# A minibinder on the helical face of a DUF1330 protein

The surface covered by this minibinder was a largely helical face of a DUF1330 domain-containing protein. It offered a patch of threonine, phenylalanine and proline, along with acidic and basic side chains. The 90-residue binder met it with an N-terminal loop and two helices. All structures and binding effects described here were computed, and none was measured in an experiment.

Target sequence: MPQYLVRVELFGASSENYERLHANMDAIGIGREIVFAGGVKHLMPAGTYFGSSTLGVESVRDRVKTFANPLSPDRSAAIFACQVKDGEWSAFLYPA

Starting binder: QEEVSKDDAEFILELLDILEEALDNDIEVSDEPGPFSAAIVQMAIDAIPYYAKLLAGIDPNMKYKASDVKNPDVRAKLKKLMAIVKKKMQ

Predicted structure:
Amino acid sequence: MPQYLVRVELFGASSENYERLHANMDAIGIGREIVFAGGVKHLMPAGTYFGSSTLGVESVRDRVKTFANPLSPDRSAAIFACQVKDGEWSAFLYPA
Amino acid sequence: QEEVSKDDAEFILELLDILEEALDNDIEVSDEPGPFSAAIVQMAIDAIPYYAKLLAGIDPNMKYKASDVKNPDVRAKLKKLMAIVKKKMQ
């Protein structure tokens, strides 16, 4: 199953809007947590999401757009999505 | 500059179908993961006013929560707006 890194920026969003974004990203399998070797979950940096999807990268981007834009009142959300080759990431993060 | 792509339309229609099924069958909205989770239902509810405005120029001035779907007046308004959004996507 393809893995994705997604970065989302909302504009003019409240703290409630950010909480909804987090829940929506979790609902599509691309949440704020990444699993390190040994099975320990670590927290991605702010506005950054990691997970798996059977969809291609453009479809992931567009699904995120669908629910992020309603949460971004001042202008359309900025969304960056890229597919991550399995095992081809590295990070210094804190446990969730 | 806010376009509705084919992929966007497909997902929005999927969300609206989930919400319509929940409303039509009195399906309990729960915090547990699944097709009728509060997050998925809320995602559909948030999309409706935004896409009604984008596609049809209608500003419904609504802010409903997933828990509000038990209210018959809320259900009726959501169904009306969903029909408008669905029609504009076809």

Each step made one swap in the parent sequence, meaning the best design up to that point.

## 1. D46W

The swap D46W, in binder helix 2, was predicted to impair binding. The aspartate had formed a salt bridge with target R20, and the tryptophan variant could not be placed on the target with confidence. Loss of the charge pair was a plausible cause, and the parent sequence was kept.

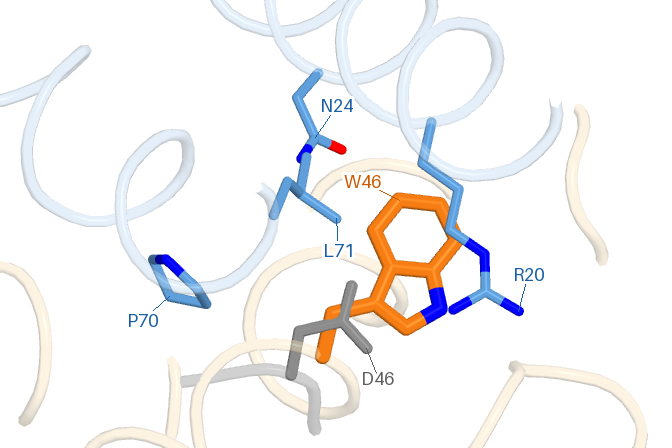
D46W beside target R20, N24, P70 and L71, with the old side chain in gray, the new one in orange and target residues in blue. Here and below, any dashes link polar atoms that lie close in one sampled model; some don't hold up in repeat predictions, and the text doesn't count them.

## 2. Q42M

Predicted affinity was essentially unchanged by Q42M in helix 2, and the swap was not kept. Glutamine had rested against target R20, whereas methionine only grazed it. The amide group therefore seemed dispensable.

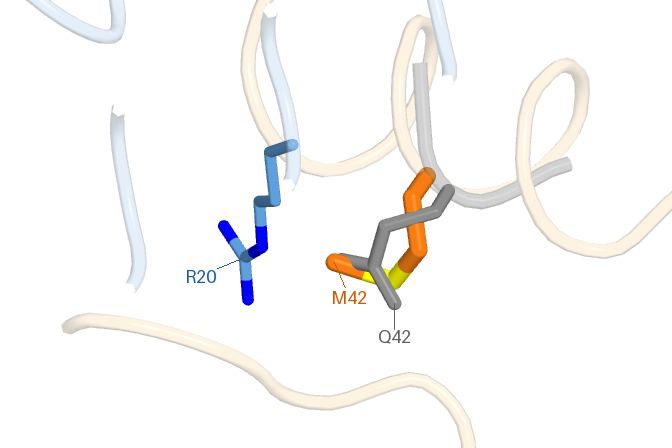
Q42M beside target R20.

## 3. D8W

With D8W in helix 1, the design was a far poorer predicted binder. The aspartate had paired with target K65 while lying against the similarly charged target D62. Tryptophan gave no reliable model of the complex, perhaps because it removed the salt bridge and put a large ring among charged groups. It was set aside.

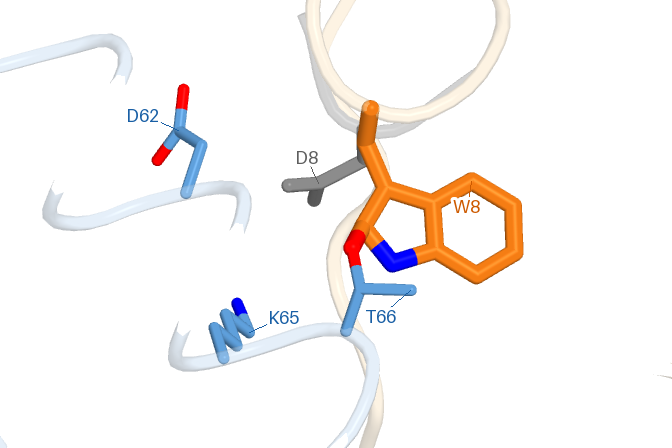
D8W with target D62, K65 and T66.

## 4. M43F

M43F, in helix 2, was predicted to be severely damaging and was dropped. Methionine had lain against target N24 and F67, and no dependable binding arrangement emerged for phenylalanine. A flexible chain may have fitted this spot in a way that a rigid ring could not, although both are hydrophobic.

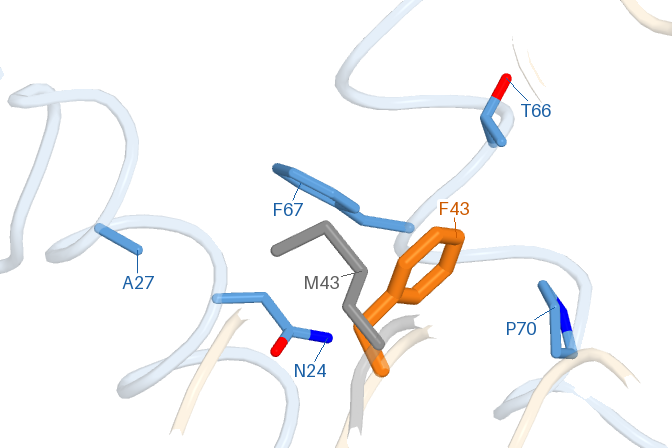
M43F among target N24, A27, T66, F67 and P70.

## 5. E2T

In the N-terminal loop, E2T was predicted to be tolerated, with no gain to carry forward. The glutamate's hydrogen bond to target S76 gave way to a glancing contact, which suggested that this bond contributed little.

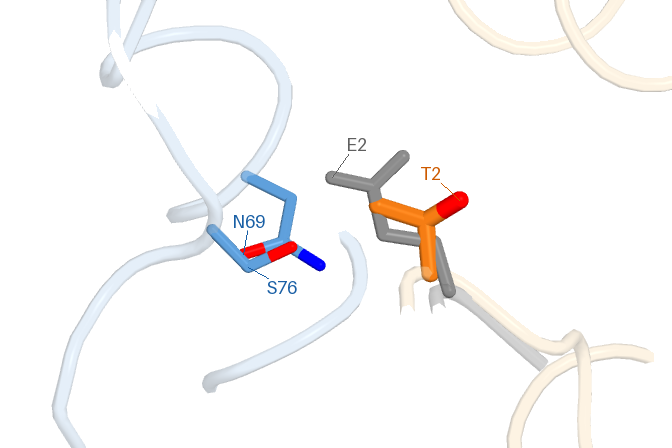
E2T near target N69 and S76.

## 6. Y50N

Predicted affinity was much lower after Y50N in helix 2. Tyrosine had covered target N69 and P70, while the asparagine variant's position on the target was uncertain. Aromatic rings sit well on proline, and a small polar amide probably could not supply that surface. The parent sequence stood.

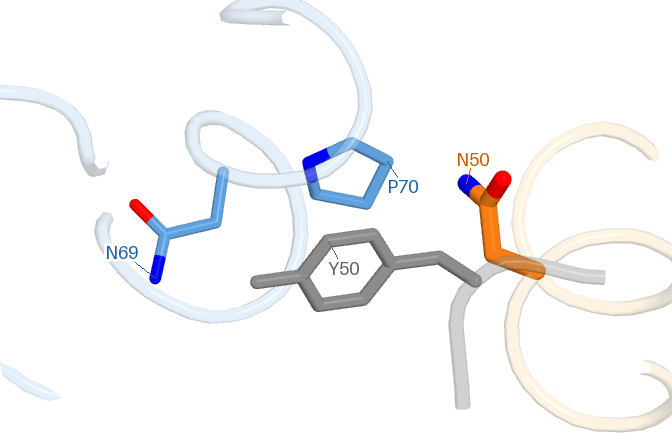
Y50N with target N69 and P70.

## 7. Q1N

Q1N, at the binder's N terminus, was predicted to improve binding. Glutamine had made no lasting contact, but the backbone of the new residue formed a hydrogen bond to target N69. Binder D8 also gained a hydrogen bond to target T66. Since neither bond used the new side chain, the benefit may have come from a shift in how the binder was seated. This variant became the parent sequence.

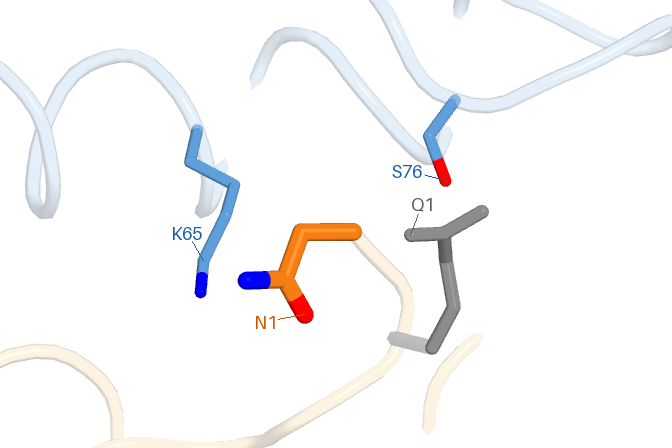
Q1N near target K65 and S76, with the old binder superimposed on the new pose.

## 8. D8E

The helix 1 swap D8E produced a far better predicted binder. Glutamate kept the salt bridge to target K65, lay against target K65 and T66, and no longer held its charge close to target D62. The extra methylene probably eased that repulsion while preserving the attraction.

The aspartate's hydrogen bond to target T66 was lost, as were those from binder N1 to target N69 and from binder Y51 to the backbone of target T66. Even so, D8E joined Q1N in the parent sequence.

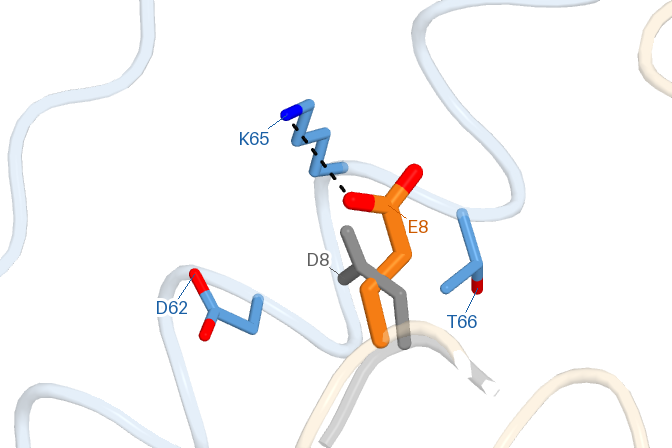
D8E with target D62, K65 and T66.

## 9. E8F

At the same position, E8F was predicted to impair binding greatly and was rejected. Phenylalanine still met target T66, but the salt bridge to target K65 disappeared, along with the bond from the backbone of binder E3 to that lysine. Binder Y51 settled against target T66 and regained its hydrogen bond there, evidently without compensating. Together with D8W, this pointed to a need for an acid facing the lysine.

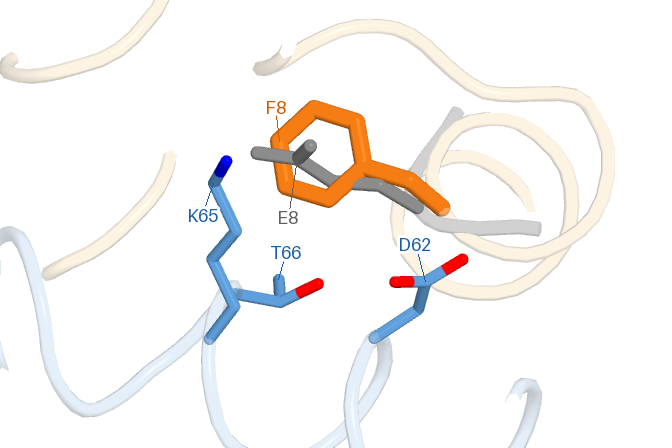
E8F with target D62, K65 and T66.

## 10. D46F

Predicted affinity was lower with D46F in helix 2, so aspartate stayed. The ring lay against target R20 in place of the salt bridge. Nearby, the backbone of binder D31 formed a hydrogen bond to that arginine, binder P33 met target E19 and R20, and binder Q42 lost its contact. The added contacts apparently counted for less than the charge pair.

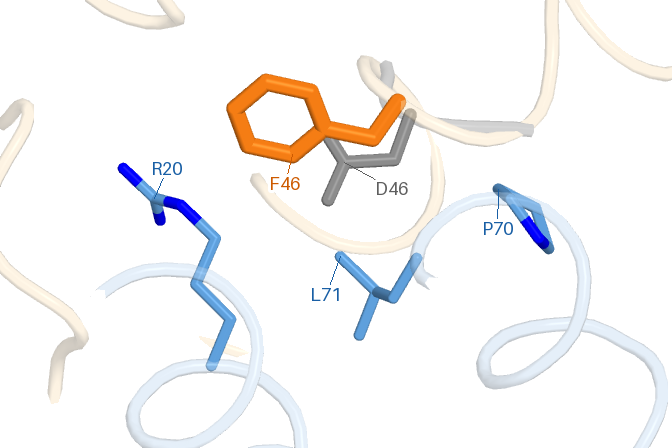
D46F beside target R20, P70 and L71.

## 11. K65R

Swapping the binder's own K65, a loop residue, for arginine was predicted to be neutral. The lysine had only brushed target R20. Arginine formed a salt bridge with target E16 but also came near the positive charge of target R20, so attraction and repulsion may have cancelled. The parent sequence was unchanged.

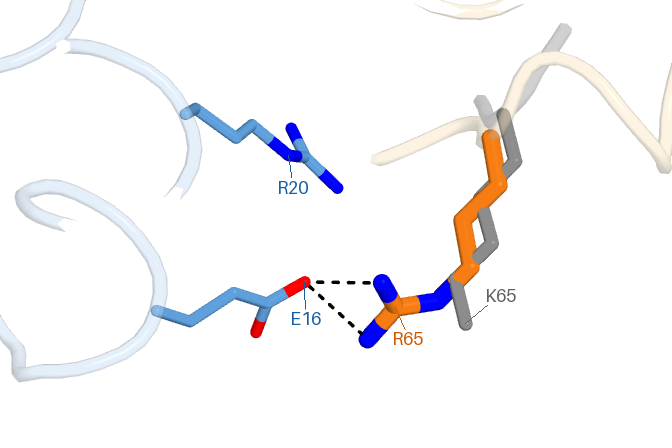
Binder K65R with target E16 and R20.

## 12. E3Q

E3Q, in the N-terminal loop, left predicted affinity about where it was and was not adopted. Both residues formed a hydrogen bond to target K65 through their backbone, which probably explained why removing the charge mattered so little.

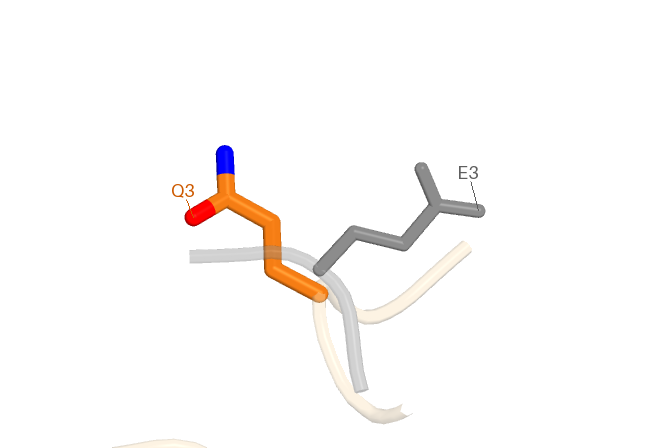
E3Q, with no target residue near enough to be drawn.

## 13. Y50L

Y50L made the design a poorer predicted binder, and tyrosine remained in helix 2. Leucine touched the same target residues, N69 and P70, so the contacts alone did not explain the loss. A broad, flat ring may have covered them better than a branched aliphatic group.

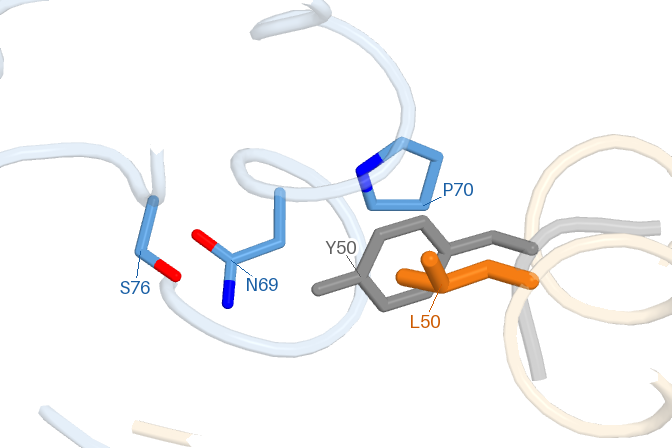
Y50L with target N69, P70 and S76.

## 14. A47F

A47F, also in helix 2, was predicted to be highly damaging. Alanine had scarcely reached target T66 and P70. Phenylalanine pressed against target T66, binder Y51 gained packing and a hydrogen bond at the same threonine, and binder F11 reached target F67. These gains did not account for the result, although the larger residue may have crowded the interface. Alanine was retained.

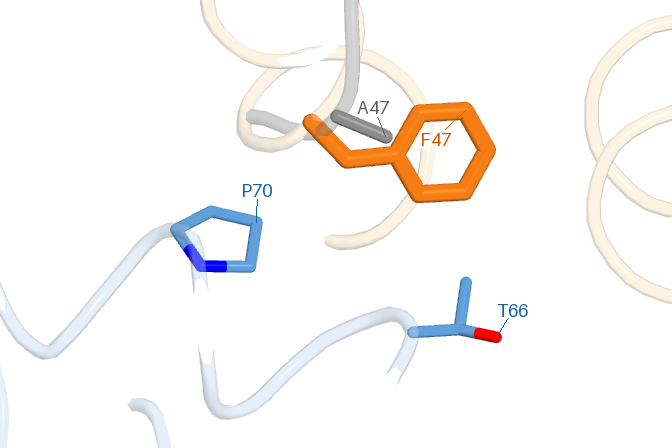
A47F with target T66 and P70.

## 15. K65E

Reversing a charge in the binder loop with K65E was predicted to be tolerated but no better. Glutamate turned a faint contact with target R20 into a salt bridge, and binder I40 came to rest on target A27. As with K65R, a new charge pair from this loop brought no advantage, possibly because such pairs gain little when exposed to water. The swap was not kept.

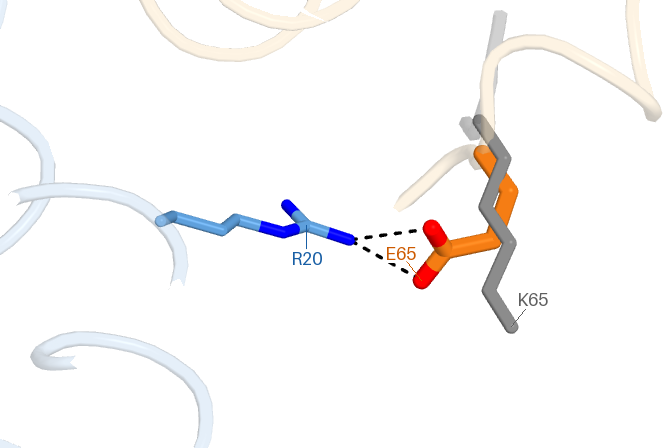
Binder K65E beside target R20.

## 16. I12A

In helix 1, I12A was predicted to be advantageous. Isoleucine had leaned on target T66, which alanine hardly reached, and no new contact appeared to explain the gain. One reading was that less bulk let neighbouring side chains settle more comfortably around the threonine. I12A entered the parent sequence alongside Q1N and D8E.

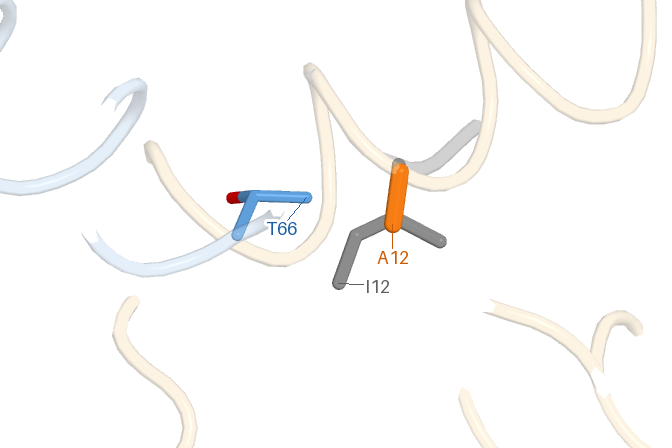
I12A beside target T66.

## 17. E3D

The loop swap E3D gave an equivalent predicted binder and was not carried forward. The hydrogen bond from its backbone to target K65 persisted. As with E3Q, the main chain appeared to do the work here.

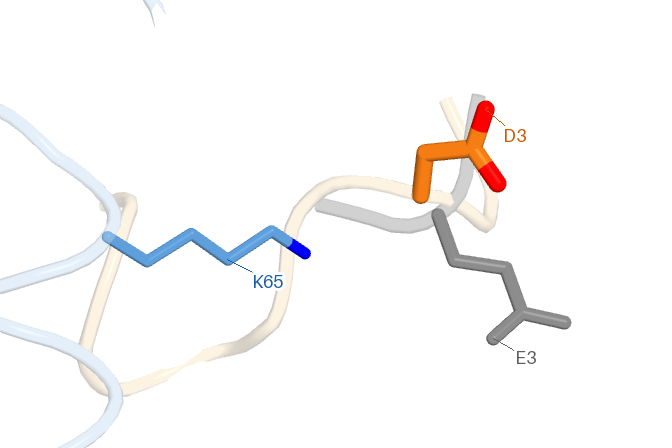
E3D near target K65.

## 18. D46L

D46L was predicted to impair binding and was discarded. From helix 2, leucine made only marginal contact with target R20, P70 and L71, and the salt bridge was gone, although binder E2 gained a hydrogen bond to target S76. Tryptophan, phenylalanine and leucine had all fallen short here, which implicated the negative charge that each lacked.

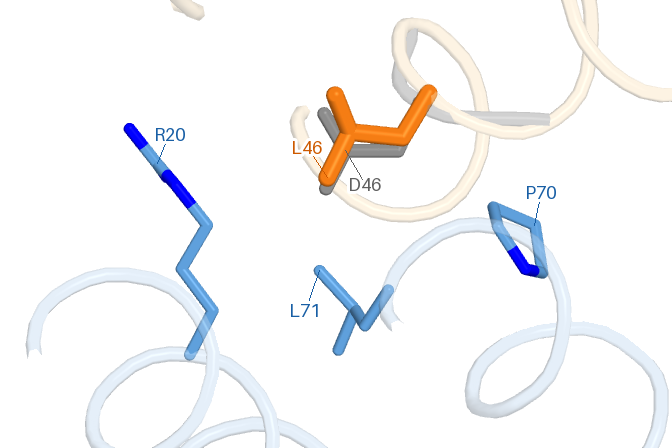
D46L beside target R20, P70 and L71.

## 19. Q42I

Predicted affinity was far lower with Q42I in helix 2, and glutamine stayed. Its contact with target R20 could not be compared with that of isoleucine, because the variant yielded no trustworthy complex. Since methionine had been tolerated, the likelier problem was branching next to the backbone rather than loss of polarity.

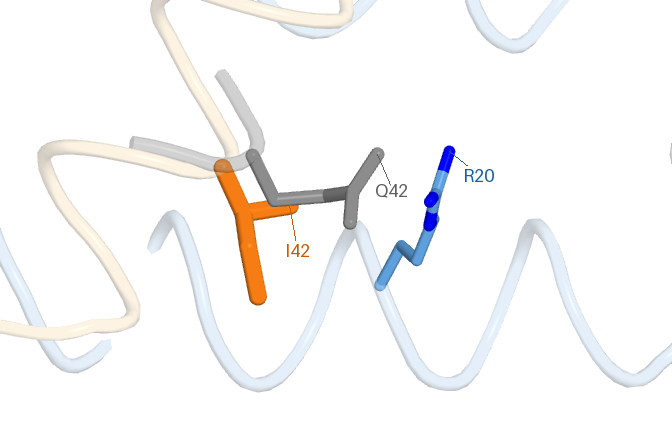
Q42I beside target R20.

## The best design and what the target favors

The best design of the series carried Q1N, D8E and I12A. It was a far better predicted binder than the start, and its interface was modelled with confidence.

Final binder: NEEVSKDEAEFALELLDILEEALDNDIEVSDEPGPFSAAIVQMAIDAIPYYAKLLAGIDPNMKYKASDVKNPDVRAKLKKLMAIVKKKMQ

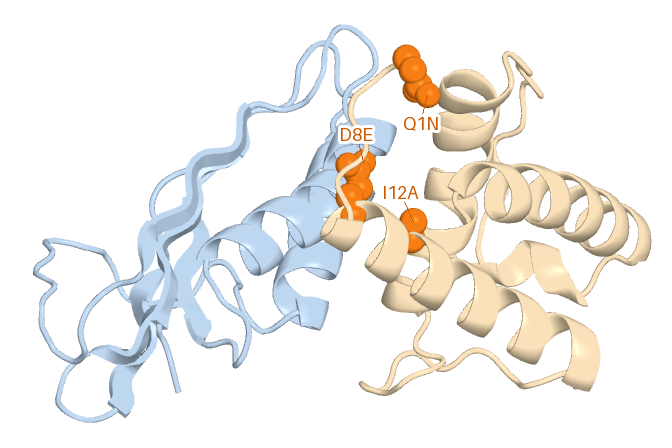
The whole final complex, with the target in pale blue, the binder in pale orange and side chains that differ from the start as orange spheres.

The predictions favored acids opposite the target's basic residues: glutamate at binder position 8 for target K65, and aspartate at position 46 for target R20. They also favored a flexible methionine at binder position 43 against target N24 and F67, tyrosine at 50 over target N69 and P70, and an unbranched side chain at 42. Alanine was preferred at binder positions 12 and 47, near target T66. Asparagine was preferred at position 1, although its contact did not persist.

In the final model, binder F11 lay on target R63 and T66, binder E14 paired with target R63, and binder S5 and D7 formed hydrogen bonds to target D62 and S59, respectively. These positions were never varied, so their importance remained untested. Binder positions 2, 3 and 65 accepted the swaps tried without predicted benefit.

The predictions argued against hydrophobic replacements for the acids at binder positions 8 and 46, phenylalanine at 43 or 47, isoleucine at 42, and loss of the ring at 50. On this surface they favored well-placed charge and side chains of fitting size over simply adding contacts.